User: The target is an Fe2OG dioxygenase domain-containing protein from Gammaproteobacteria: MVTPDRQHHFDTICQGLHQRGWAVVPDFLVQEQWQPLLLRARAIDHYQLAGVGRGDNLQHNDSVRISLIHWLNDNHAIDRSWLCVMEELRLCLNRSLFLGLFEFEAHYACYPPGAFYKRHLDAFKGTNNRIVSTVFYLNPDWGDDDGGNLAIYPEQTHQAMGGVIEVQPKAGTLVVFLSEDIPHEVLKTIKTRYSIAGWFRINPSIFGNLDPPG

The starting design is a 67-residue minibinder: MEIIEIILKDPQEFLKKNGFIIYEYLGPNKYILKTKDNKFYLLKAIPRFYKKKLLLEVKIIIKEIKR

Predicted starting complex, target first:
């Protein structure tokens, strides 16, 4: 069941995606809701080094990206709590914007001190059908001197503010953007920075005349 | 049977203006619509892309169905 506050957040996200291709929602979750996710992210024993590329061409390039990741598992109760919130968002995005999103995938990301991710787009060439990117931040007490901001580079043809928009990775903040349209960067962090990065995907058959059976 | 095929920037506004109510969700891109006169329609929604960029447009296909 979607609460009125959550429905308002979803409406803000749909409007932002429609109007400018992105949205930033501070306090998307309250502390009681995000704190278990932070504790989960801190407790993970086996982060893997994030790569650039895919499949046999997966590479680790420290001049482009230094981050650690752990994919969310639907069998873990804490991970499932976030996946359920994103399932609610998927339905709202589909019903409001008719995007045909059928799947959501997400991983925890850990950026240790000195880590970064240079300017990029989230959409990967080939079989990648990622349409909408999400980043949910888990860092309490984040200040101006801690680094680690998300830098968003909106296109000049949108009605959004020109230039660079920076978002501090403060706990409870959700950023949502169109994966192909919005270049972004994780600026070098001074402190360990936790987040959940996720993507809504479309079914490739939507581009043809054939839909999967129901 | 009539088929409506149209490209829209605001499909929700189109549905509202033409008296369509979303009656049932069949899947991420498939819906049953209903009108005041109790007619039912199948809606398919196809988001539009150009050079792999999502346009803020959706092609919708609406076909009357029998109940």
């Amino acid at each position: 069941m979607v609460t009125p506050d959550r429905q308002h957040h979803f409406d803000t996200i749909c409007q932002g995606l429609h109007q400018r291709g992105w949205a930033v929602v501070p306090d998307f979750l309250v502390q009681e809701q995000w704190q278990p996710l932070l504790l989960r992210a801190r407790a993970i024993d086996h982060y893997q080094l994030a790569g650039v590329g895919r499949g046999d061409n997966l590479q680790h390039n420290d001049s482009v990206r230094i981050s650690l990741i752990h994919w969310l598992n639907d069998n873990h109760a804490i991970d499932r709590s976030w996946l359920c919130v994103m399932e609610e968002l998927r339905l709202c995005l589909n019903r409001s914007l008719f995007l045909g999103l059928f799947e959501f995938e997400a991983h925890y990301a850990c950026y240790p001190p000195g880590a970064f991710y240079k300017r990029h787009l989230d959409a990967f060439k080939g079989t990648n059908n990622r349409i909408v990117s999400t980043v949910f931040y888990l860092n309490p007490d984040w200040g101006d001197d801690d680094g680690g901001n998300l830098a968003i580079y909106p296109e000049q043809t949108h009605q959004a503010m020109g230039g660079v928009i920076e978002v501090q990775p403060k706990a409870g903040t959700l950023v949502v953007f169109l994966s192909e349209d919005i270049p972004h960067e994780v600026l070098k962090t001074i402190k360990t920075r936790y987040s959940i990065a996720g993507w809504f995907r479309i079914n490739p058959s939507i581009f043809g005349n054939l839909d999967p059976p129901g | 049977m009539e088929i409506i095929e149209i490209i829209l920037k605001d499909p929700q506004e189109f549905l509202k203006k033409n008296g369509f109510i979303i009656y049932e969700y069949l899947g991420p891109n498939k819906y049953i619509l209903k009108t005041k006169d109790n007619k039912f329609y199948l809606l398919k929604a196809i988001p539009r892309f150009y050079k792999k960029k999502l346009l803020l447009e959706v092609k919708i296909i609406i076909k009357e169905i029998k109940r």

Where does it sit?

Advisor: It centers on the target's Phe98, a loop residue surrounded by the binder's Pro11, Gln12, Tyr31, Leu43, Ala45 and Val58. The target also offers a hydrophobic patch at Ile131, Ile202 and Phe207, and acidic side chains at Glu155 and Asp181. All structures and binding changes here are computed predictions, unconfirmed by measurement.

User: What does Lys9Arg/Leu54Pro do to the binder?

Advisor: It is expected to help, and becomes the working design. Arg9 hydrogen-bonds to target His18, which lysine only grazed. The pose shifts, and position 54 moves from target Leu99 to Asp181 and Ile182. Either mutation could supply the gain.

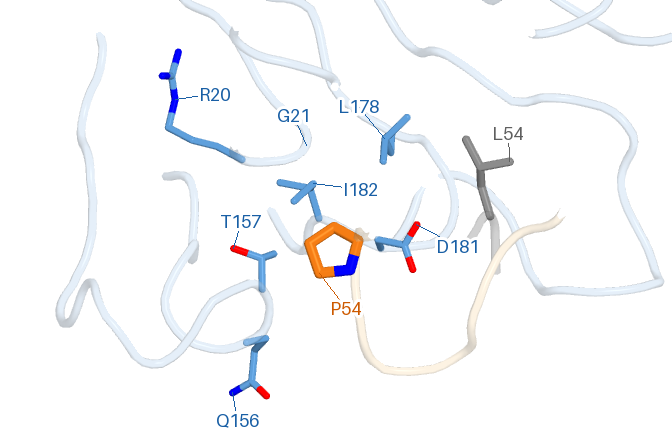
Leu54Pro near target Asp181 and Ile182, with the old binder laid onto the new pose, the old side chain gray, the new one orange and target residues blue. Dashes in these pictures mark polar contacts in a single prediction; some don't hold up in repeat predictions, and the text doesn't count them.

User: And Pro54His/Val58Ile?

Advisor: This pair is also expected to help, and is kept. In a shifted pose, His54 hydrogen-bonds to target Glu155 and the backbone of Asp181, plausibly suiting this acidic spot better than proline, which has no donor. Ile58 still meets target Phe98, while Arg9 loses a hydrogen bond to target His18.

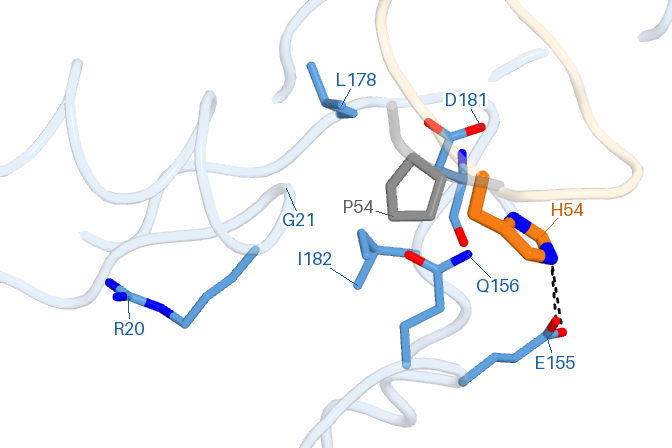
Pro54His beside target Glu155 and Asp181.

User: What about Gln12His/Ala45Ser?

Advisor: Together they are expected to help, so both join the working design. The pose adjusts, with His12 hydrogen-bonding to the target backbone at Arg95 and Ser96, where glutamine bonded only to Arg95. Ser45 stays against target Phe98, as alanine did, and adds a bond to its backbone. Satisfying these backbone groups may explain the benefit.

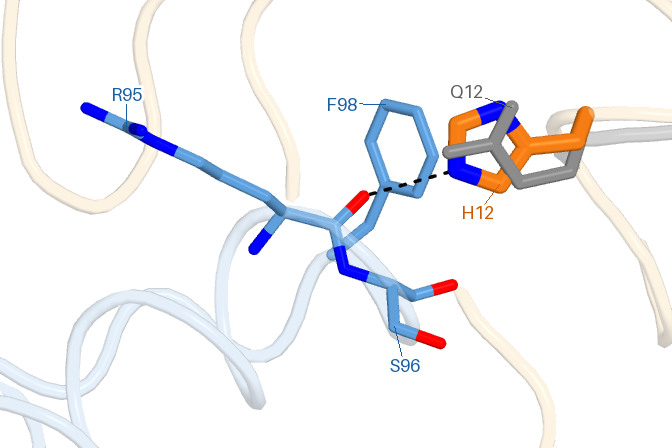
Gln12His with target Arg95, Ser96 and Phe98.

User: How does Asn29His/Ile58Ala fare?

Advisor: It is expected to hurt badly, and is dropped. His29 keeps target Ile206 and adds Gly100, but Ala58 hardly reaches target Phe98. Losing isoleucine's bulk beside that ring is the likelier cause, though the trial does not isolate it.

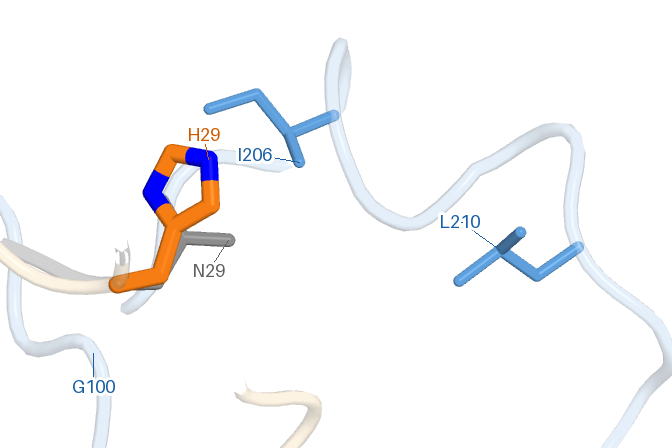
Asn29His near target Gly100 and Ile206.

User: What happens with Ile46Arg?

Advisor: This single mutation is expected to help, and carries forward. Arg46 retains isoleucine's contact with target Phe207 but gives up Leu210. Elsewhere, binder Phe49 gains target Ile202, and binder Lys51 forms a salt bridge with target Asp181, so the benefit may be indirect.

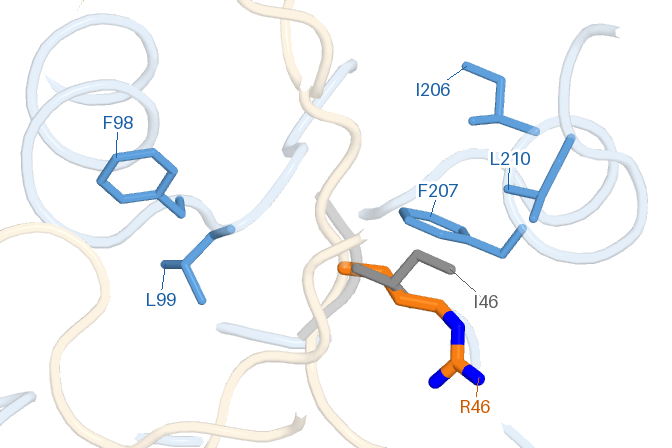
Ile46Arg beside target Phe207 and Leu210.

User: And Leu15Phe/Phe49Glu?

Advisor: These are expected to hurt greatly, so the working design stands. Position 15 touches target Phe98 either way, but Glu49 loses phenylalanine's contact with target Ile202 and finds no lasting replacement as the pose shifts. A carboxylate probably suits that hydrophobic patch poorly, although the larger Phe15 may contribute.

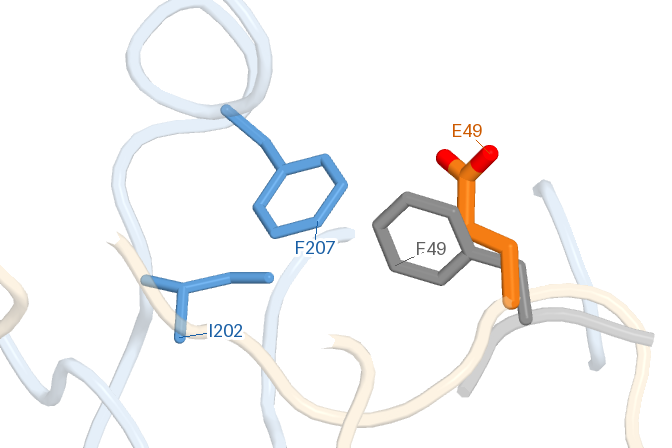
Phe49Glu with target Ile202 and Phe207.

User: What comes of Leu43Asn/Phe49His?

Advisor: The pair is expected to hurt severely, and is discarded. No reliable pose emerges, so the new contacts are unknown. Leu43 lay against target Phe98 and Phe49 against target Ile202, and making both more polar may weaken two hydrophobic supports at once.

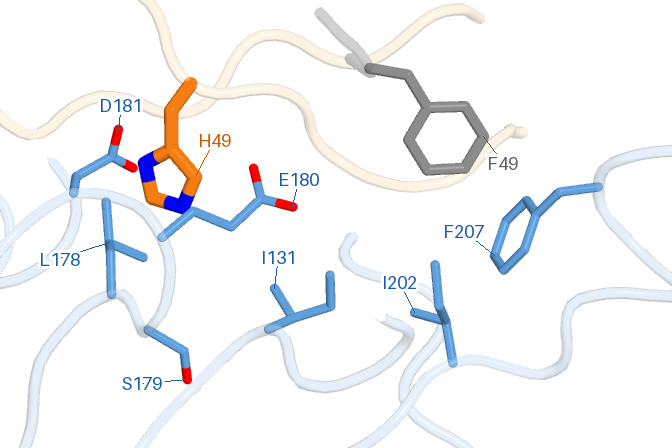
Phe49His near target Ile131, Ile202 and Phe207, with the variant laid onto the earlier design's pose.

User: How about Asp10Tyr/Tyr31Leu?

Advisor: It is expected to make little difference, and is not adopted. Tyr10 rests against target His18, which aspartate only brushed. Leu31 loses tyrosine's hydrogen bond to the target's Asn94 backbone and most of its contact with Phe98. The gain and loss may cancel.

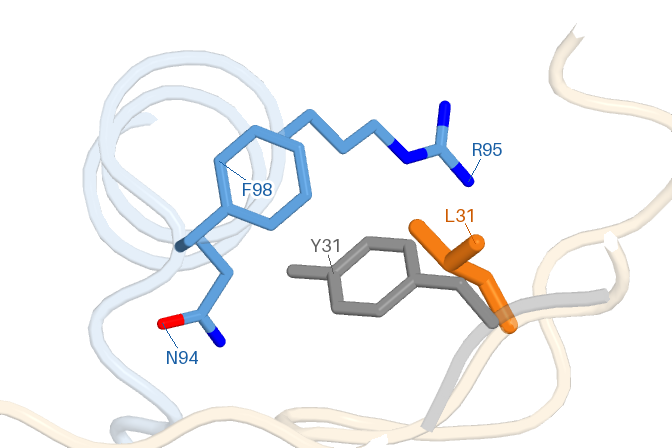
Tyr31Leu beside target Asn94 and Phe98.

User: And Pro11Trp/Tyr31Ile?

Advisor: That combination is expected to hurt a great deal, and neither mutation stays. Trp11 adds bonds to the target backbone at Arg95 and Ser96, but Ile31 loses the bond to target Asn94. The pose shifts, binder His12 and Leu15 leave target Phe98, and the Lys51 salt bridge breaks. Bulky tryptophan may win its contacts at its neighbors' expense.

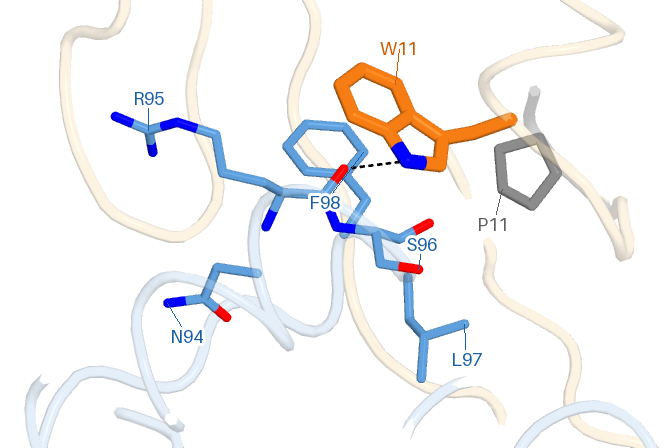
Pro11Trp with target Arg95, Ser96, Leu97 and Phe98.

User: What does Ile22Phe/Arg46Val do?

Advisor: It is expected to hurt sharply, and is set aside. Phe22 reaches target Phe98 more fully than isoleucine, and Val46 keeps target Phe207. However, binder His12, Tyr25 and Tyr31 lose contacts along target Asn94 to Ser96. The added ring may crowd this region, or losing arginine may matter.

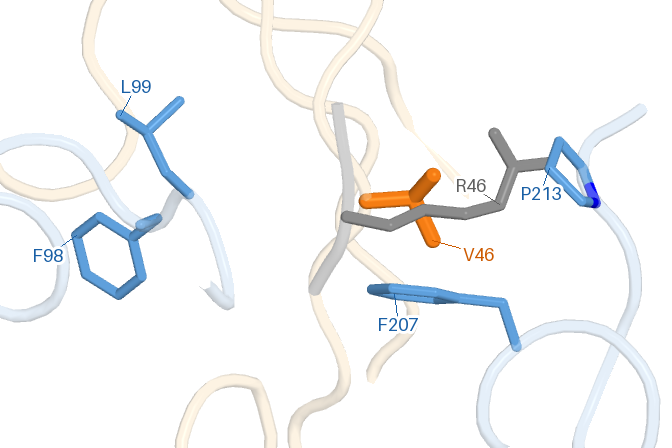
Arg46Val near target Leu99 and Phe207.

User: What about Arg46Leu alone?

Advisor: Leucine is expected to hurt, so arginine remains. Leu46 touches target Leu210 as well as Phe207, yet the binder's Lys51 salt bridge, an Arg9 backbone bond and His54's packing against target Asp181 disappear. As with isoleucine here, extra local hydrophobic contact seems to come with a poorer fit elsewhere.

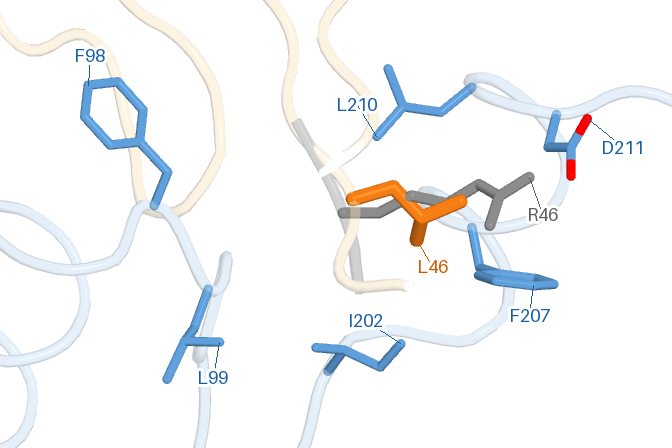
Arg46Leu beside target Phe207 and Leu210.

User: And Asn29Phe/Lys63Leu?

Advisor: This is expected to hurt substantially, and is not kept. Phe29 settles against target Ile206 and Phe207, which asparagine only skimmed, while position 63 makes no stable contact either way. Binder His54 loses packing against target Asp181, but the contacts do not explain so large a drop.

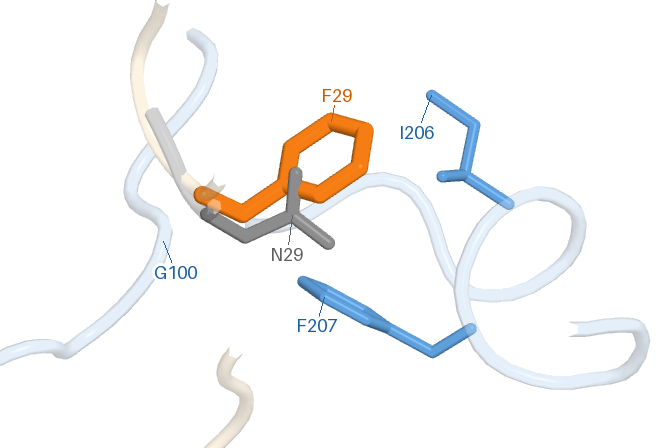
Asn29Phe with target Gly100, Ile206 and Phe207.

User: How does Lys63Arg compare?

Advisor: Essentially no change is expected, and lysine stays. Arginine keeps the charge and merely brushes target Pro212, from a position that had no steady partner.

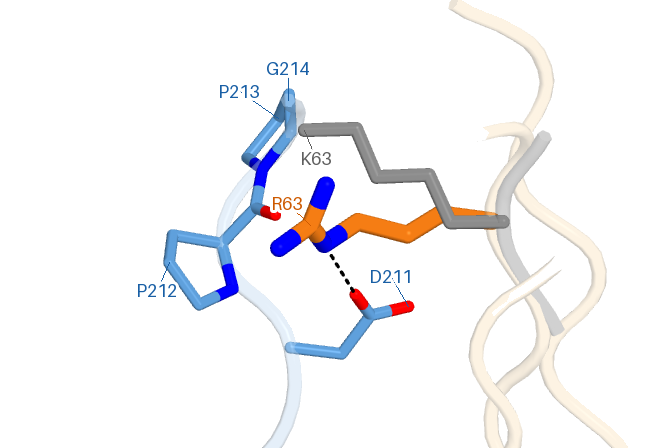
Lys63Arg near target Asp211 and Pro212.

User: What about Lys30Met/Phe49Tyr?

Advisor: The two are expected to hurt, and are dropped. Position 30 has no lasting target contact before or after. Tyr49 trades target Ile202 for Ile131 and Glu180, and the binder's Lys51 salt bridge is lost. The added hydroxyl may redirect the ring, though an effect of Met30 cannot be excluded.

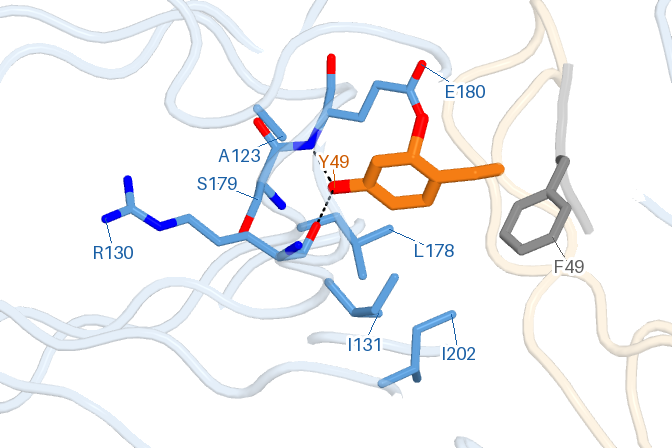
Phe49Tyr among target Ile131, Glu180 and Ile202.

User: And Pro11Leu/His12Glu?

Advisor: Expected to hurt heavily, this pair is left behind. Both original residues touched target Phe98, and His12 bonded to the target's Arg95 backbone. The variant cannot be placed reliably, so disruption of this helix's fit is only an inference.

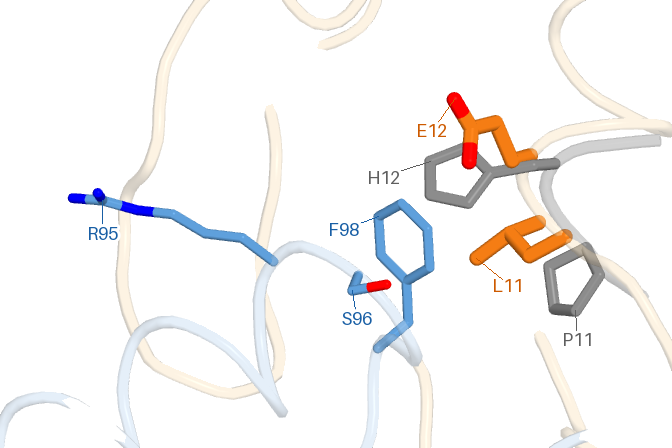
Pro11Leu/His12Glu with target Arg95, Ser96 and Phe98.

User: What follows from Pro28Leu/Arg46Val?

Advisor: It is expected to hurt badly, leaving the working design unchanged. Leu28 keeps target Phe102 but loses Gly100, Val46 still meets target Phe207, and binder Leu15 leaves target Phe98. Proline may hold its loop in a useful shape. Both trials containing Val46 fare poorly, but neither isolates it.

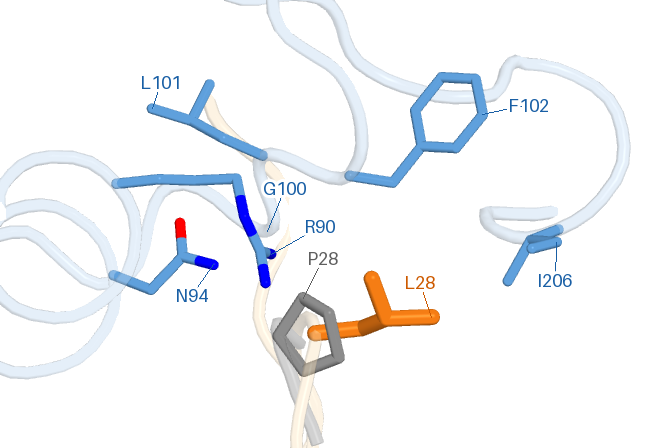
Pro28Leu beside target Gly100 and Phe102.

User: How about Leu15Ile/Ile58Val?

Advisor: The effect is expected to be about neutral, and neither is adopted. Both positions still contact target Phe98, suggesting that similar branched side chains suffice. This also hints that His54 mattered more than Ile58 when those arrived together.

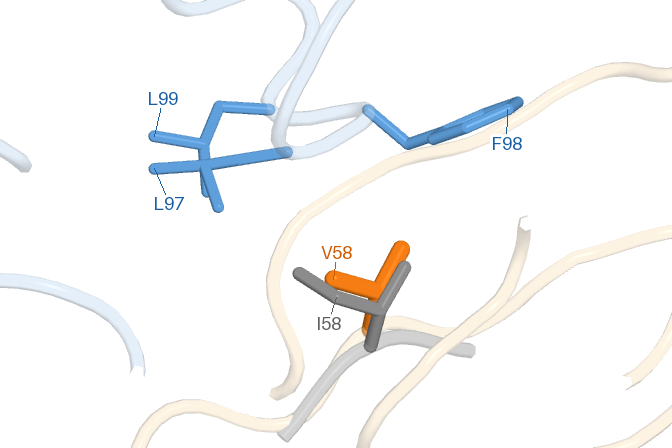
Ile58Val with target Leu97, Phe98 and Leu99.

User: And Lys30Leu/Leu55Asn?

Advisor: They are expected to hurt, and are not carried forward. Position 30 still lacks a target partner, and Asn55 loses leucine's faint touch on target Gln19 and Arg20. Binder Arg48 even gains a salt bridge with target Asp211, so the contacts leave this result unexplained.

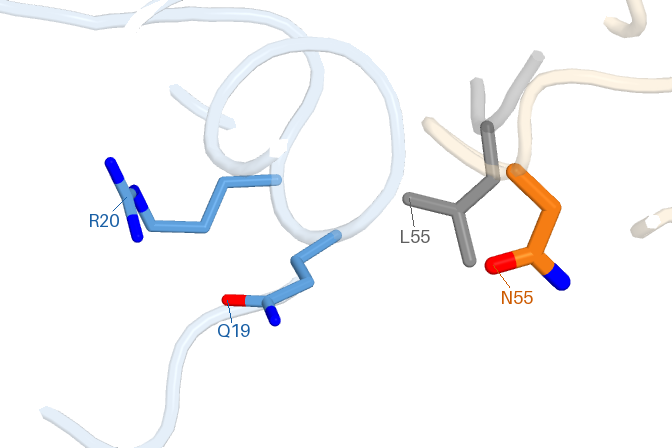
Leu55Asn near target Gln19 and Arg20.

User: Which design is best overall?

Advisor: The one carrying Lys9Arg/Gln12His/Ala45Ser/Ile46Arg/Leu54His/Val58Ile: MEIIEIILRDPHEFLKKNGFIIYEYLGPNKYILKTKDNKFYLLKSRPRFYKKKHLLEIKIIIKEIKR

It is predicted to bind far better than the start, with a confidently modelled interface.

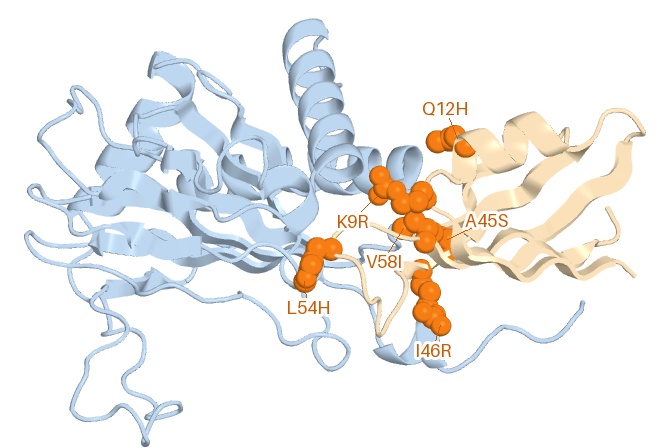
The whole final complex, with the target pale blue, the binder pale orange and side chains that differ from the start as orange spheres.

User: What does this target want from a binder?

Advisor: The predictions favor a snug enclosure of target Phe98, built from binder Pro11, Tyr31 and branched hydrophobic side chains at 15, 43 and 58, with His12 and a small Ser45 hydrogen-bonding to the nearby target backbone. Around that center, they favor binder Phe49 against target Ile202, Arg46 against Phe207, Pro28 against Gly100 and Phe102, and Arg9 at the target's His18. The target's acidic Glu155 and Asp181 appear best served by a donor and a positive charge, here His54 and Lys51.

They disfavor leucine or isoleucine in place of binder Arg46. With less certainty, because the mutations came in pairs, they also disfavor more polar residues at 49 or 43, alanine at 58, replacing Pro11 or Pro28, and adding rings at 15, 22 or 29. Extra local packing tends not to pay when it costs contacts elsewhere.